# Designing a minibinder against an Ekhidna sp. response regulator

Target, a response regulator from Ekhidna sp. (possibly one domain of it): MINNRAVEDELHILLIDDDPMINFLNKIIIEKSNIGAKISEITQAEHALKEISVGNLNPSLILLDLNMPVMDGWEFVEQFEKLSNRSLGAKIIILSSSINPSDKEKASSLSTISDFYSKPLSLEMIKEIKDRFVN

Starting minibinder: SSDEEIKKFIKIMKELIKQAKEFLKKSKKGEDDEERKEKKKKIKSKIRRSLIVFDFFEDSDDSDDEDEELKKELKALKKGLLKLLKQ

The predicted pose of the binder on its target:
Amino acid sequence: MINNRAVEDELHILLIDDDPMINFLNKIIIEKSNIGAKISEITQAEHALKEISVGNLNPSLILLDLNMPVMDGWEFVEQFEKLSNRSLGAKIIILSSSINPSDKEKASSLSTISDFYSKPLSLEMIKEIKDRFVN
Amino acid sequence: SSDEEIKKFIKIMKELIKQAKEFLKKSKKGEDDEERKEKKKKIKSKIRRSLIVFDFFEDSDDSDDEDEELKKELKALKKGLLKLLKQ
Repeated sequence: MINNRAVEDELHILLIDDDPMINFLNKIIIEKSNIGAKISEITQAEHALKEISVGNLNPSLILLDLNMPVMDGWEFVEQFEKLSNRSLGAKIIILSSSINPSDKEKASSLSTISDFYSKPLSLEMIKEIKDRFVN
Repeated sequence: SSDEEIKKFIKIMKELIKQAKEFLKKSKKGEDDEERKEKKKKIKSKIRRSLIVFDFFEDSDDSDDEDEELKKELKALKKGLLKLLKQ
């Protein structure tokens, strides 16, 4: 289901991870997969929330790490959903380094969360993203 | 350009190697706790993710002499990272 597609033709992916090296590596993997997306990188979840809330960023898709200092990924999701009326239906994909059944169950219960992956971003995941979010 | 992206990647991989070597120096002191185990997982995850990027850059069919020097440096960095991953 693609209900967060904006009137814009270009997919805008926001990478949120407190490790800028991870953001960079994920960006390269996405770029080389020729998905045709605009990519933004932010290392602080509260900064990303602020930029979205004031309209400086309008991503269609957010790739979100759960384990971050200060504001973790679940706190980000909670605050983001309070903004959902103004975010125009952006979707979140969670990338987690751990297997946690309660996190996976929680993710599946929230329509804002499109997917939960317990492994690093892979070419197969990007193909699925392309199929679901790009023509 | 492609060369500029590869050069930036090389710089970042050198920093990753530095991080991994510094971590291993502390590991030689023989203490393992939950915080250290988590840091080890993060470093290994970064190395594994970087290997995917190395594969993208190795598939280039450019026979330029400048590309050849960059390819040699990429190979050396990948070999170093693979060695660190085994530890």

All structures and outcomes here are computed predictions, not measurements.

## K46L/K72A

Is it true that K46L/K72A would leave binding unaffected?

Result: Yes, predicted binding is essentially unaffected, and the starting design stays. On binder helix 2, Leu46 gives up lysine's salt bridge to the target's Asp19 but still packs against Met21 and Ile22, suggesting that the charge is dispensable. Position 72, on helix 3, has no lasting target contact either way.

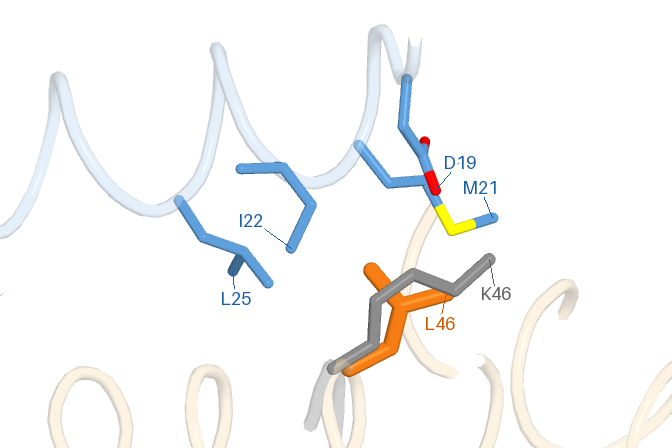
K46L beside Asp19, Met21, Ile22 and Leu25, with the old side chain gray, the new one orange and target residues blue. In every panel, a dashed line is a polar contact in that particular model; a bond that most other predictions lack is treated as absent in the text.

## E31P

How would E31P change the binder's engagement with the target?

Result: Predicted engagement is about the same, and the change is set aside. Proline restricts the backbone, but this binder loop position stays clear of the target with either residue.

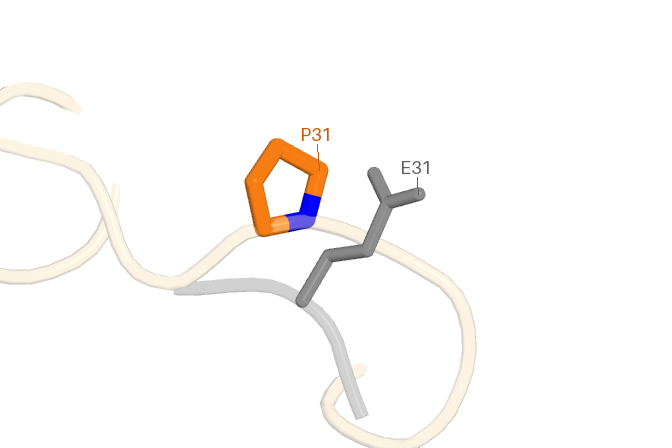
E31P, with no target residue near enough to draw.

## I12V/R48E/D65E

Does I12V/R48E/D65E make the binder bind better?

Result: Yes, predicted binding goes up, making this the best design so far. On helix 1, Val12 keeps isoleucine's contacts with the target's Met21 and Phe24. Glu48 on helix 2 newly grazes target Pro120, while position 65 on helix 3 remains out of contact. The binder's Lys42 gains a salt bridge to target Asp18, though helix 1 loses some packing. No single change can be credited.

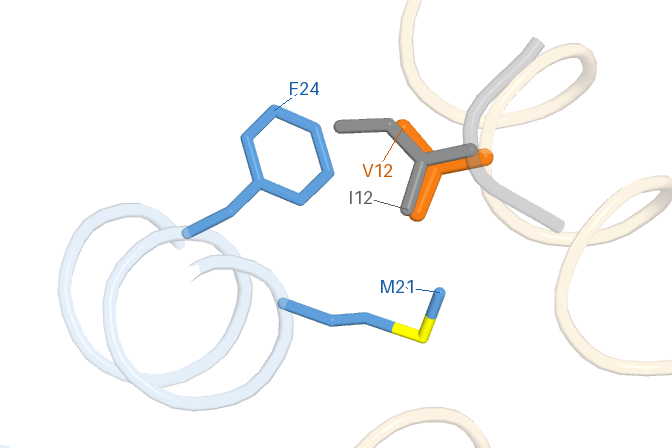
I12V beside the target's Met21 and Phe24.

## K8R/F9I/K42E

Tighter or looser binding after K8R/F9I/K42E?

Result: Much looser in the prediction, so the variant is discarded. On helix 1, Arg8 keeps lysine's contact with the target's Phe24, while position 9 switches from target Leu25 to Phe24. On helix 2, Glu42 forfeits the salt bridge to target Asp18 and puts a negative charge near Asp19. Repulsion may contribute, as may losing the ring of Phe9.

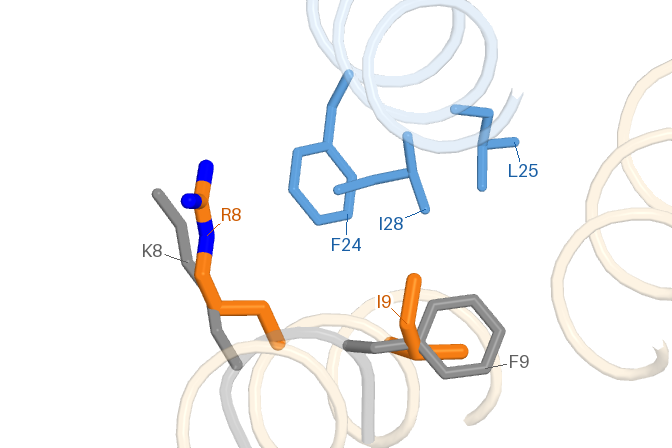
F9I and K8R near the target's Phe24, Leu25 and Ile28.

## E5N/F9W/S45A

Is it true that E5N/F9W/S45A would leave binding unaffected?

Result: No, binding is predicted to drop sharply, and the changes are rejected. On helix 1, Asn5 trades a salt bridge to the target's Lys32 for a hydrogen bond to Glu31 and contact with Ile28. Trp9 touches target Phe24 as well as Leu25, and Ala45 on helix 2 loses serine's slight touch on Pro120. Binder Lys42 and Ile52 also lose contacts, so the bulkier ring may unsettle the fit.

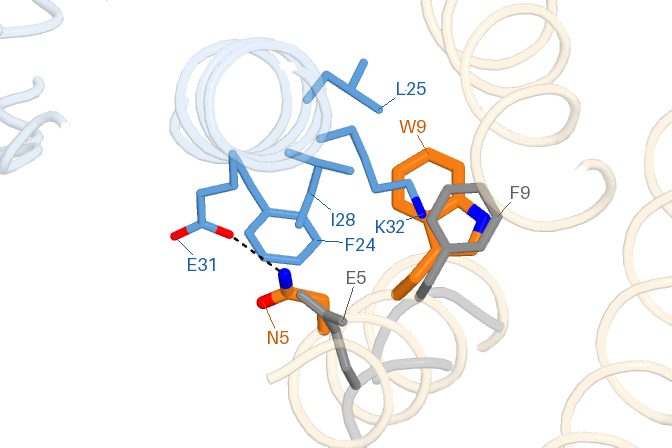
E5N and F9W with the target's Phe24, Leu25, Ile28, Glu31 and Lys32.

## K42G/R49K

How would K42G/R49K change engagement with the target?

Result: Modelled engagement hardly moves, so neither change is kept. On helix 2, Lys49 preserves arginine's packing against the target's Ile22, Leu25 and Pro120 and its hydrogen bond to Asn26. Gly42 abandons the salt bridge to target Asp18, which therefore seems optional.

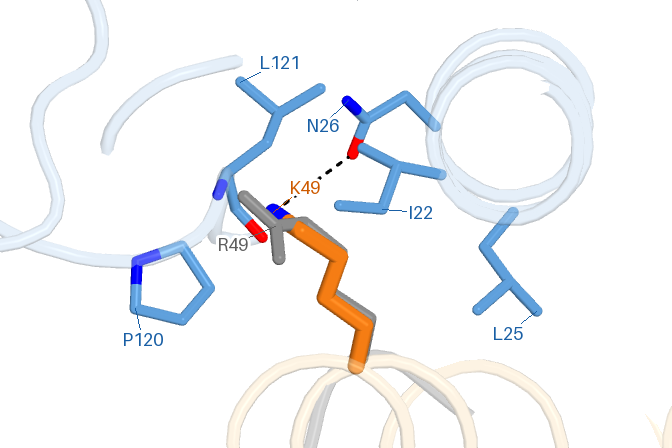
R49K among the target's Ile22, Leu25, Asn26, Pro120 and Leu121.

## M13R/R49Y

Does M13R/R49Y improve binding?

Result: No, predicted binding is far worse, and the pair is dropped. Tyr49 retains arginine's contacts, reaches the target's Ile29 and Lys119, and adds a hydrogen bond to the Leu121 backbone. Arg13 on helix 1 loses methionine's light contact with target Leu25. The added contacts do not explain the decline; the rigid ring or the new charge may fit poorly.

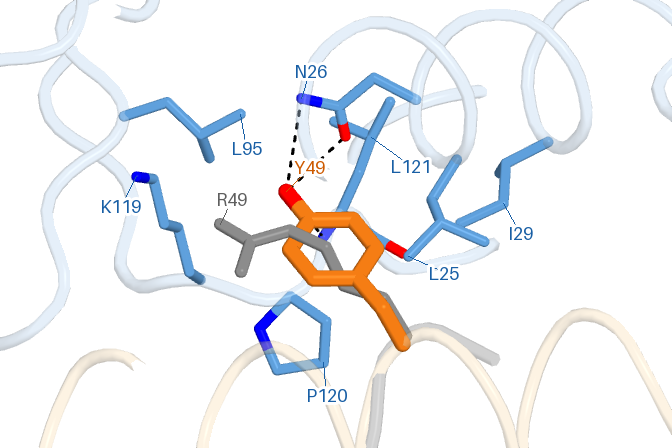
R49Y among the target's Leu25, Asn26, Ile29, Lys119, Pro120 and Leu121.

## L16Y/K46Y/R49L

Tighter or looser after L16Y/K46Y/R49L?

Result: The model predicts far looser binding, so nothing carries forward. Tyr16 on helix 1 still meets the target's Met21, and Tyr46 keeps Met21 and Ile22 without the Asp19 salt bridge. Leu49 shifts from target Ile22 toward Ile29 and Leu121, and cannot form arginine's hydrogen bond to Asn26. Lost polarity there, or two new rings crowding Met21, could be responsible.

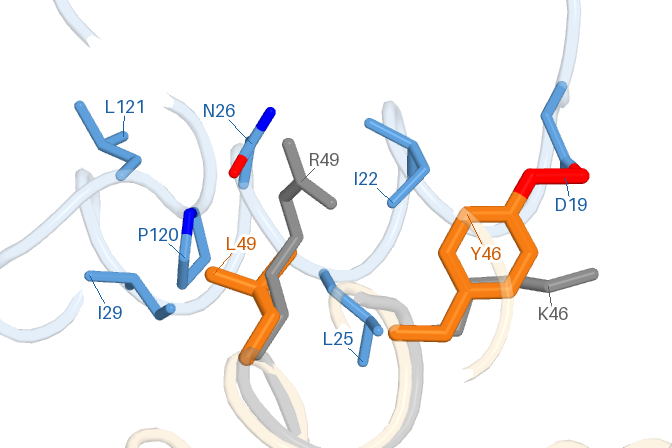
R49L and K46Y near the target's Asp19, Ile22, Leu25, Asn26, Ile29 and Pro120.

## F56L

Is it true that F56L would leave binding unaffected?

Result: Yes, predicted binding is about the same, and Phe56 stays. Leucine at this helix 2 position meets the same target residues, Ile29, Lys32 and Leu123, so a ring appears unnecessary. The binder's Arg49 loses its hydrogen bond to target Asn26 with little apparent cost.

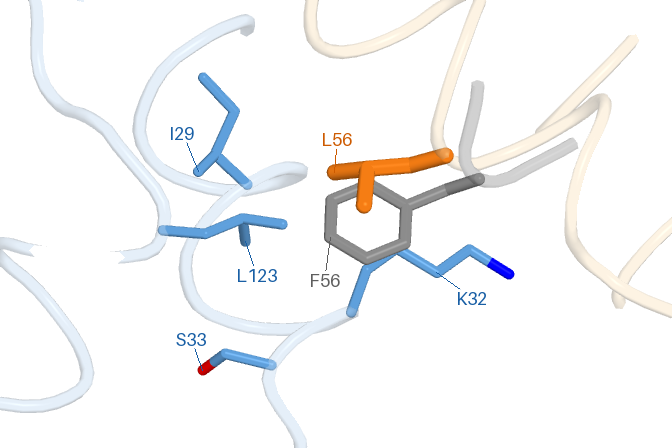
F56L beside the target's Ile29, Lys32, Ser33 and Leu123.

## K8L/V12W

How would K8L/V12W change engagement with the target?

Result: Computed engagement stays level, so the pair is not adopted. Leu8 rests on the target's Phe24 as lysine does, and Trp12 adds Pro20 to valine's Met21 and Phe24 contacts. Binder Lys42 loses its salt bridge. Position 12 seems to have room for bulk without clearly benefiting.

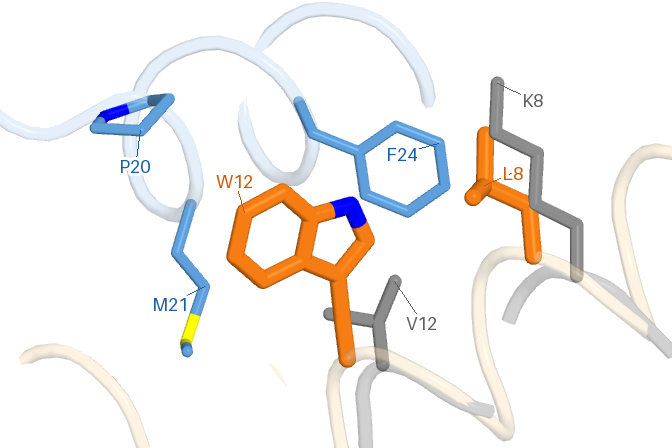
V12W and K8L against the target's Pro20, Met21 and Phe24.

## R49Q

Does R49Q make the binder bind better?

Result: Yes, predicted binding rises, and this becomes the best design so far. Gln49 keeps the hydrogen bond to the target's Asn26 and the packing on Leu25 and Pro120, while exchanging Ile22 for Ile29. A shorter, uncharged side chain that can still form hydrogen bonds plausibly suits this largely hydrophobic patch.

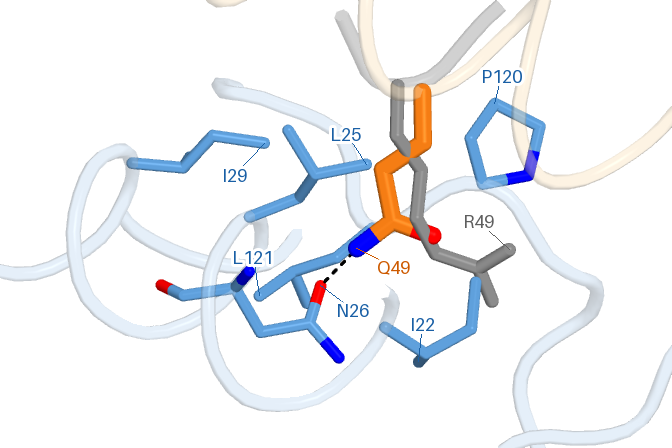
R49Q among the target's Ile22, Leu25, Asn26, Ile29, Pro120 and Leu121.

## K46L

Tighter or looser binding after K46L alone?

Result: Neither, according to the prediction, so Lys46 remains. Leucine packs on the target's Asp19, Met21 and Ile22, as lysine does, but without the salt bridge. Its hydrophobic surface may offset the missing charge pair.

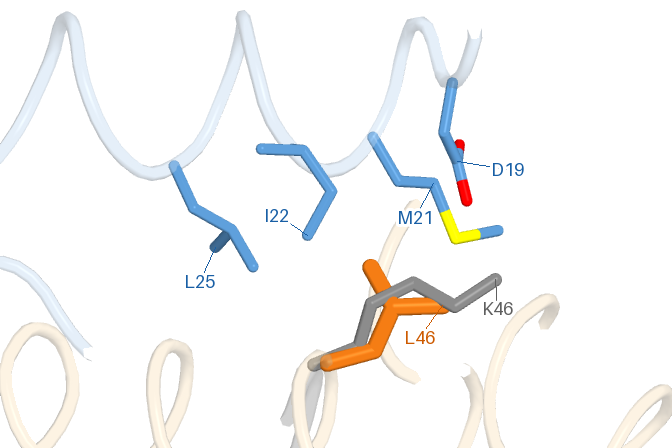
K46L next to the target's Asp19, Met21, Ile22 and Leu25.

## F9D/E15F

Is it true that F9D/E15F would leave binding unaffected?

Result: No, predicted binding falls, and the variant is set aside. Asp9 exchanges phenylalanine's packing on the target's Phe24 and Leu25 for a salt bridge to Lys32. Phe15, also on helix 1, adds target Phe24 to glutamate's Met21 contact, but binder Val12 and Leu16 leave Met21. The helix seems to shift, with new salt bridges failing to make up for lost hydrophobic packing.

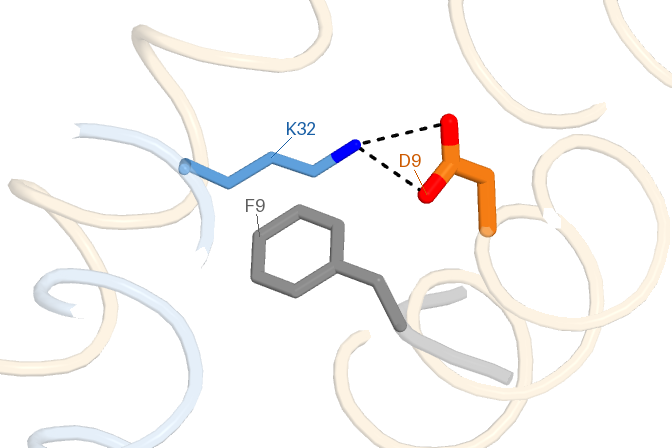
F9D with the target's Lys32, the old binder laid onto the new pose.

## L16I/E48V/V53F

How would L16I/E48V/V53F change engagement with the target?

Result: Predicted engagement weakens greatly, and all three are discarded. Ile16 only brushes the target's Met21, where leucine packs, and Val48 keeps glutamate's Pro120 contact. On helix 2, Phe53 retains valine's contact with target Ile28 but loses Ile29, while binder Ser50 leaves Leu25. The large ring may push the helices apart, though it is not tested alone.

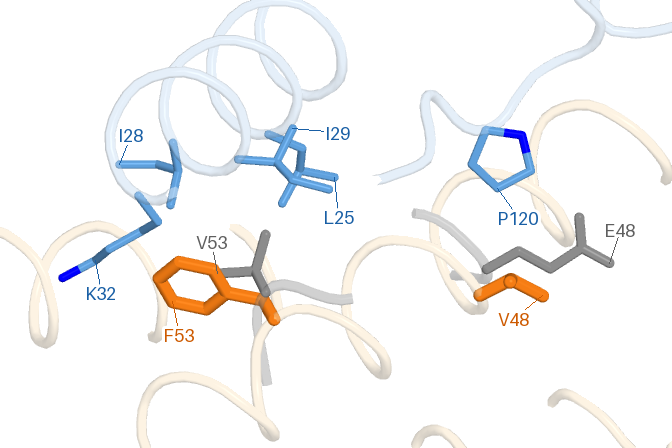
V53F and E48V with the target's Leu25, Ile28, Ile29, Lys32 and Pro120.

## V12Y/K41R/F57V

Does V12Y/K41R/F57V improve binding?

Result: No, predicted binding stays about the same, so the best design so far stands. Tyr12 keeps valine's contacts with the target's Met21 and Phe24. On helix 2, Arg41 packs on target Ser98, which lysine only skims, and Val57 loses phenylalanine's contact with Lys32. These differences may be minor or may cancel.

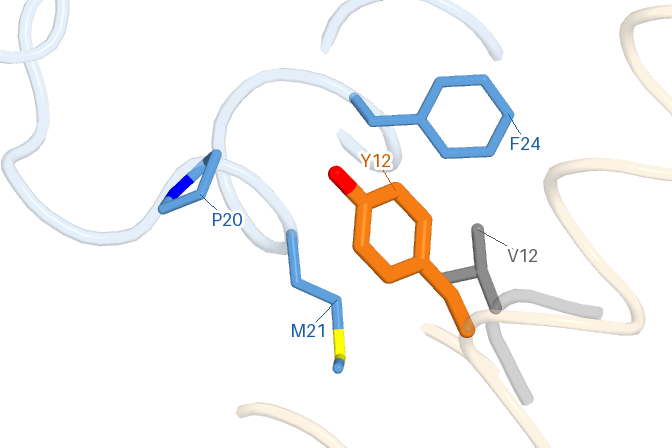
V12Y beside the target's Pro20, Met21 and Phe24.

## S45V/K46L

Tighter or looser after S45V/K46L?

Result: Tighter in the prediction, giving a new best design so far. Val45 packs against the target's Lys119, which serine scarcely reaches, and Leu46 keeps lysine's packing without its salt bridge. The binder's Gln49 moves its hydrogen bond from target Asn26 to the Leu121 backbone and gains packing on Ile22 and Leu121. Since K46L alone makes little difference, the gain probably comes from valine's added hydrophobic surface, perhaps together with Leu46.

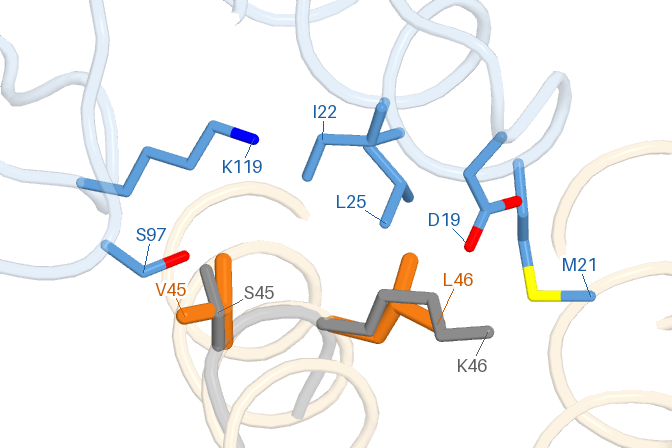
K46L and S45V near the target's Asp19, Met21, Ile22, Ser97 and Lys119.

## E38K

Is it true that E38K would leave binding unaffected?

Result: Yes, essentially so in the model, and Glu38 stays. Lysine loses glutamate's faint contact with the target's Asn67, while binder Lys41 gains a hydrogen bond to the backbone of target Ser97. This helix 2 position seems too peripheral for its charge to matter.

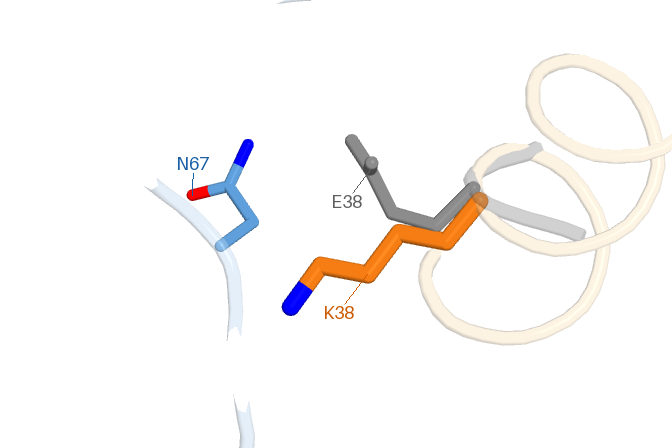
E38K near the target's Asn67.

## F56L, with Val45, Leu46 and Gln49 in place

How would F56L change engagement in this setting?

Result: Predicted engagement is again about level, and Phe56 is retained. Both side chains cover the target's Ile29, Lys32 and Leu123, so either hydrophobic shape appears adequate.

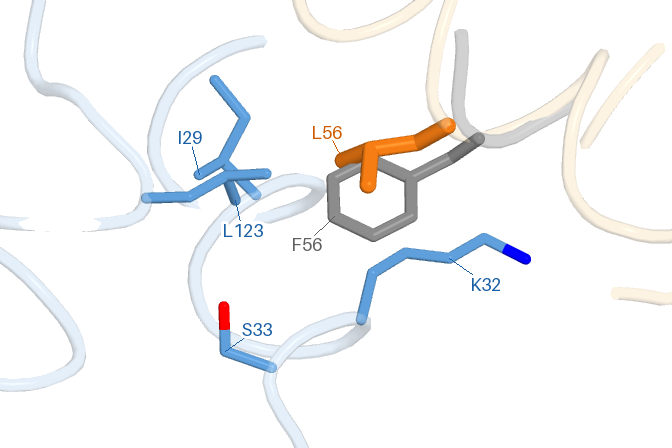
F56L against the target's Ile29, Lys32, Ser33 and Leu123.

## What does this target want from a binder?

The best design overall carries I12V/S45V/K46L/R48E/R49Q/D65E. It has a confidently modelled interface and is predicted to bind far better than the start.

Final sequence: SSDEEIKKFIKVMKELIKQAKEFLKKSKKGEDDEERKEKKKKIKVLIEQSLIVFDFFEDSDDSDEEDEELKKELKALKKGLLKLLKQ

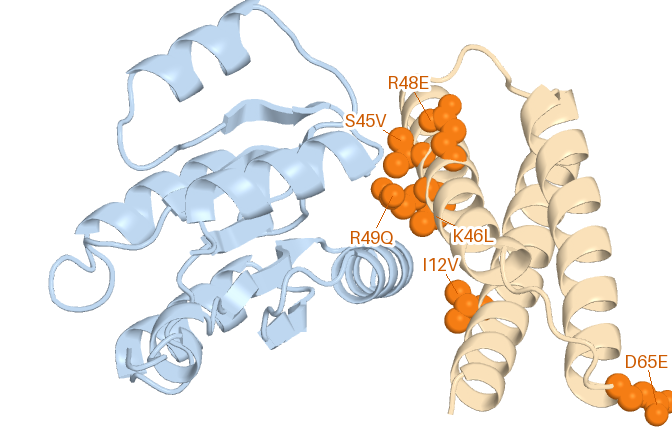
The final complex, with the target pale blue, the binder pale orange and side chains that differ from the start as orange spheres.

The predictions favor two binder helices covering the target's hydrophobic Met21, Ile22, Phe24, Leu25, Ile28 and Ile29. On helix 1, they support keeping Phe9 and Leu16, while position 12 accepts valine or a large aromatic. On helix 2, they favor valine at 45 alongside leucine at 46, compact Val53, and phenylalanine or leucine at 56. The clearest single preference is glutamine at binder position 49, which packs between the target's helix and its Pro120 loop while offering a hydrogen bond.

The salt bridges from binder positions 42 and 46 appear expendable. The predictions discourage replacing Phe9 or Leu16, or placing glutamate at 42, tyrosine or leucine at 49, or phenylalanine at 53, although each of these is seen only in combination with other changes.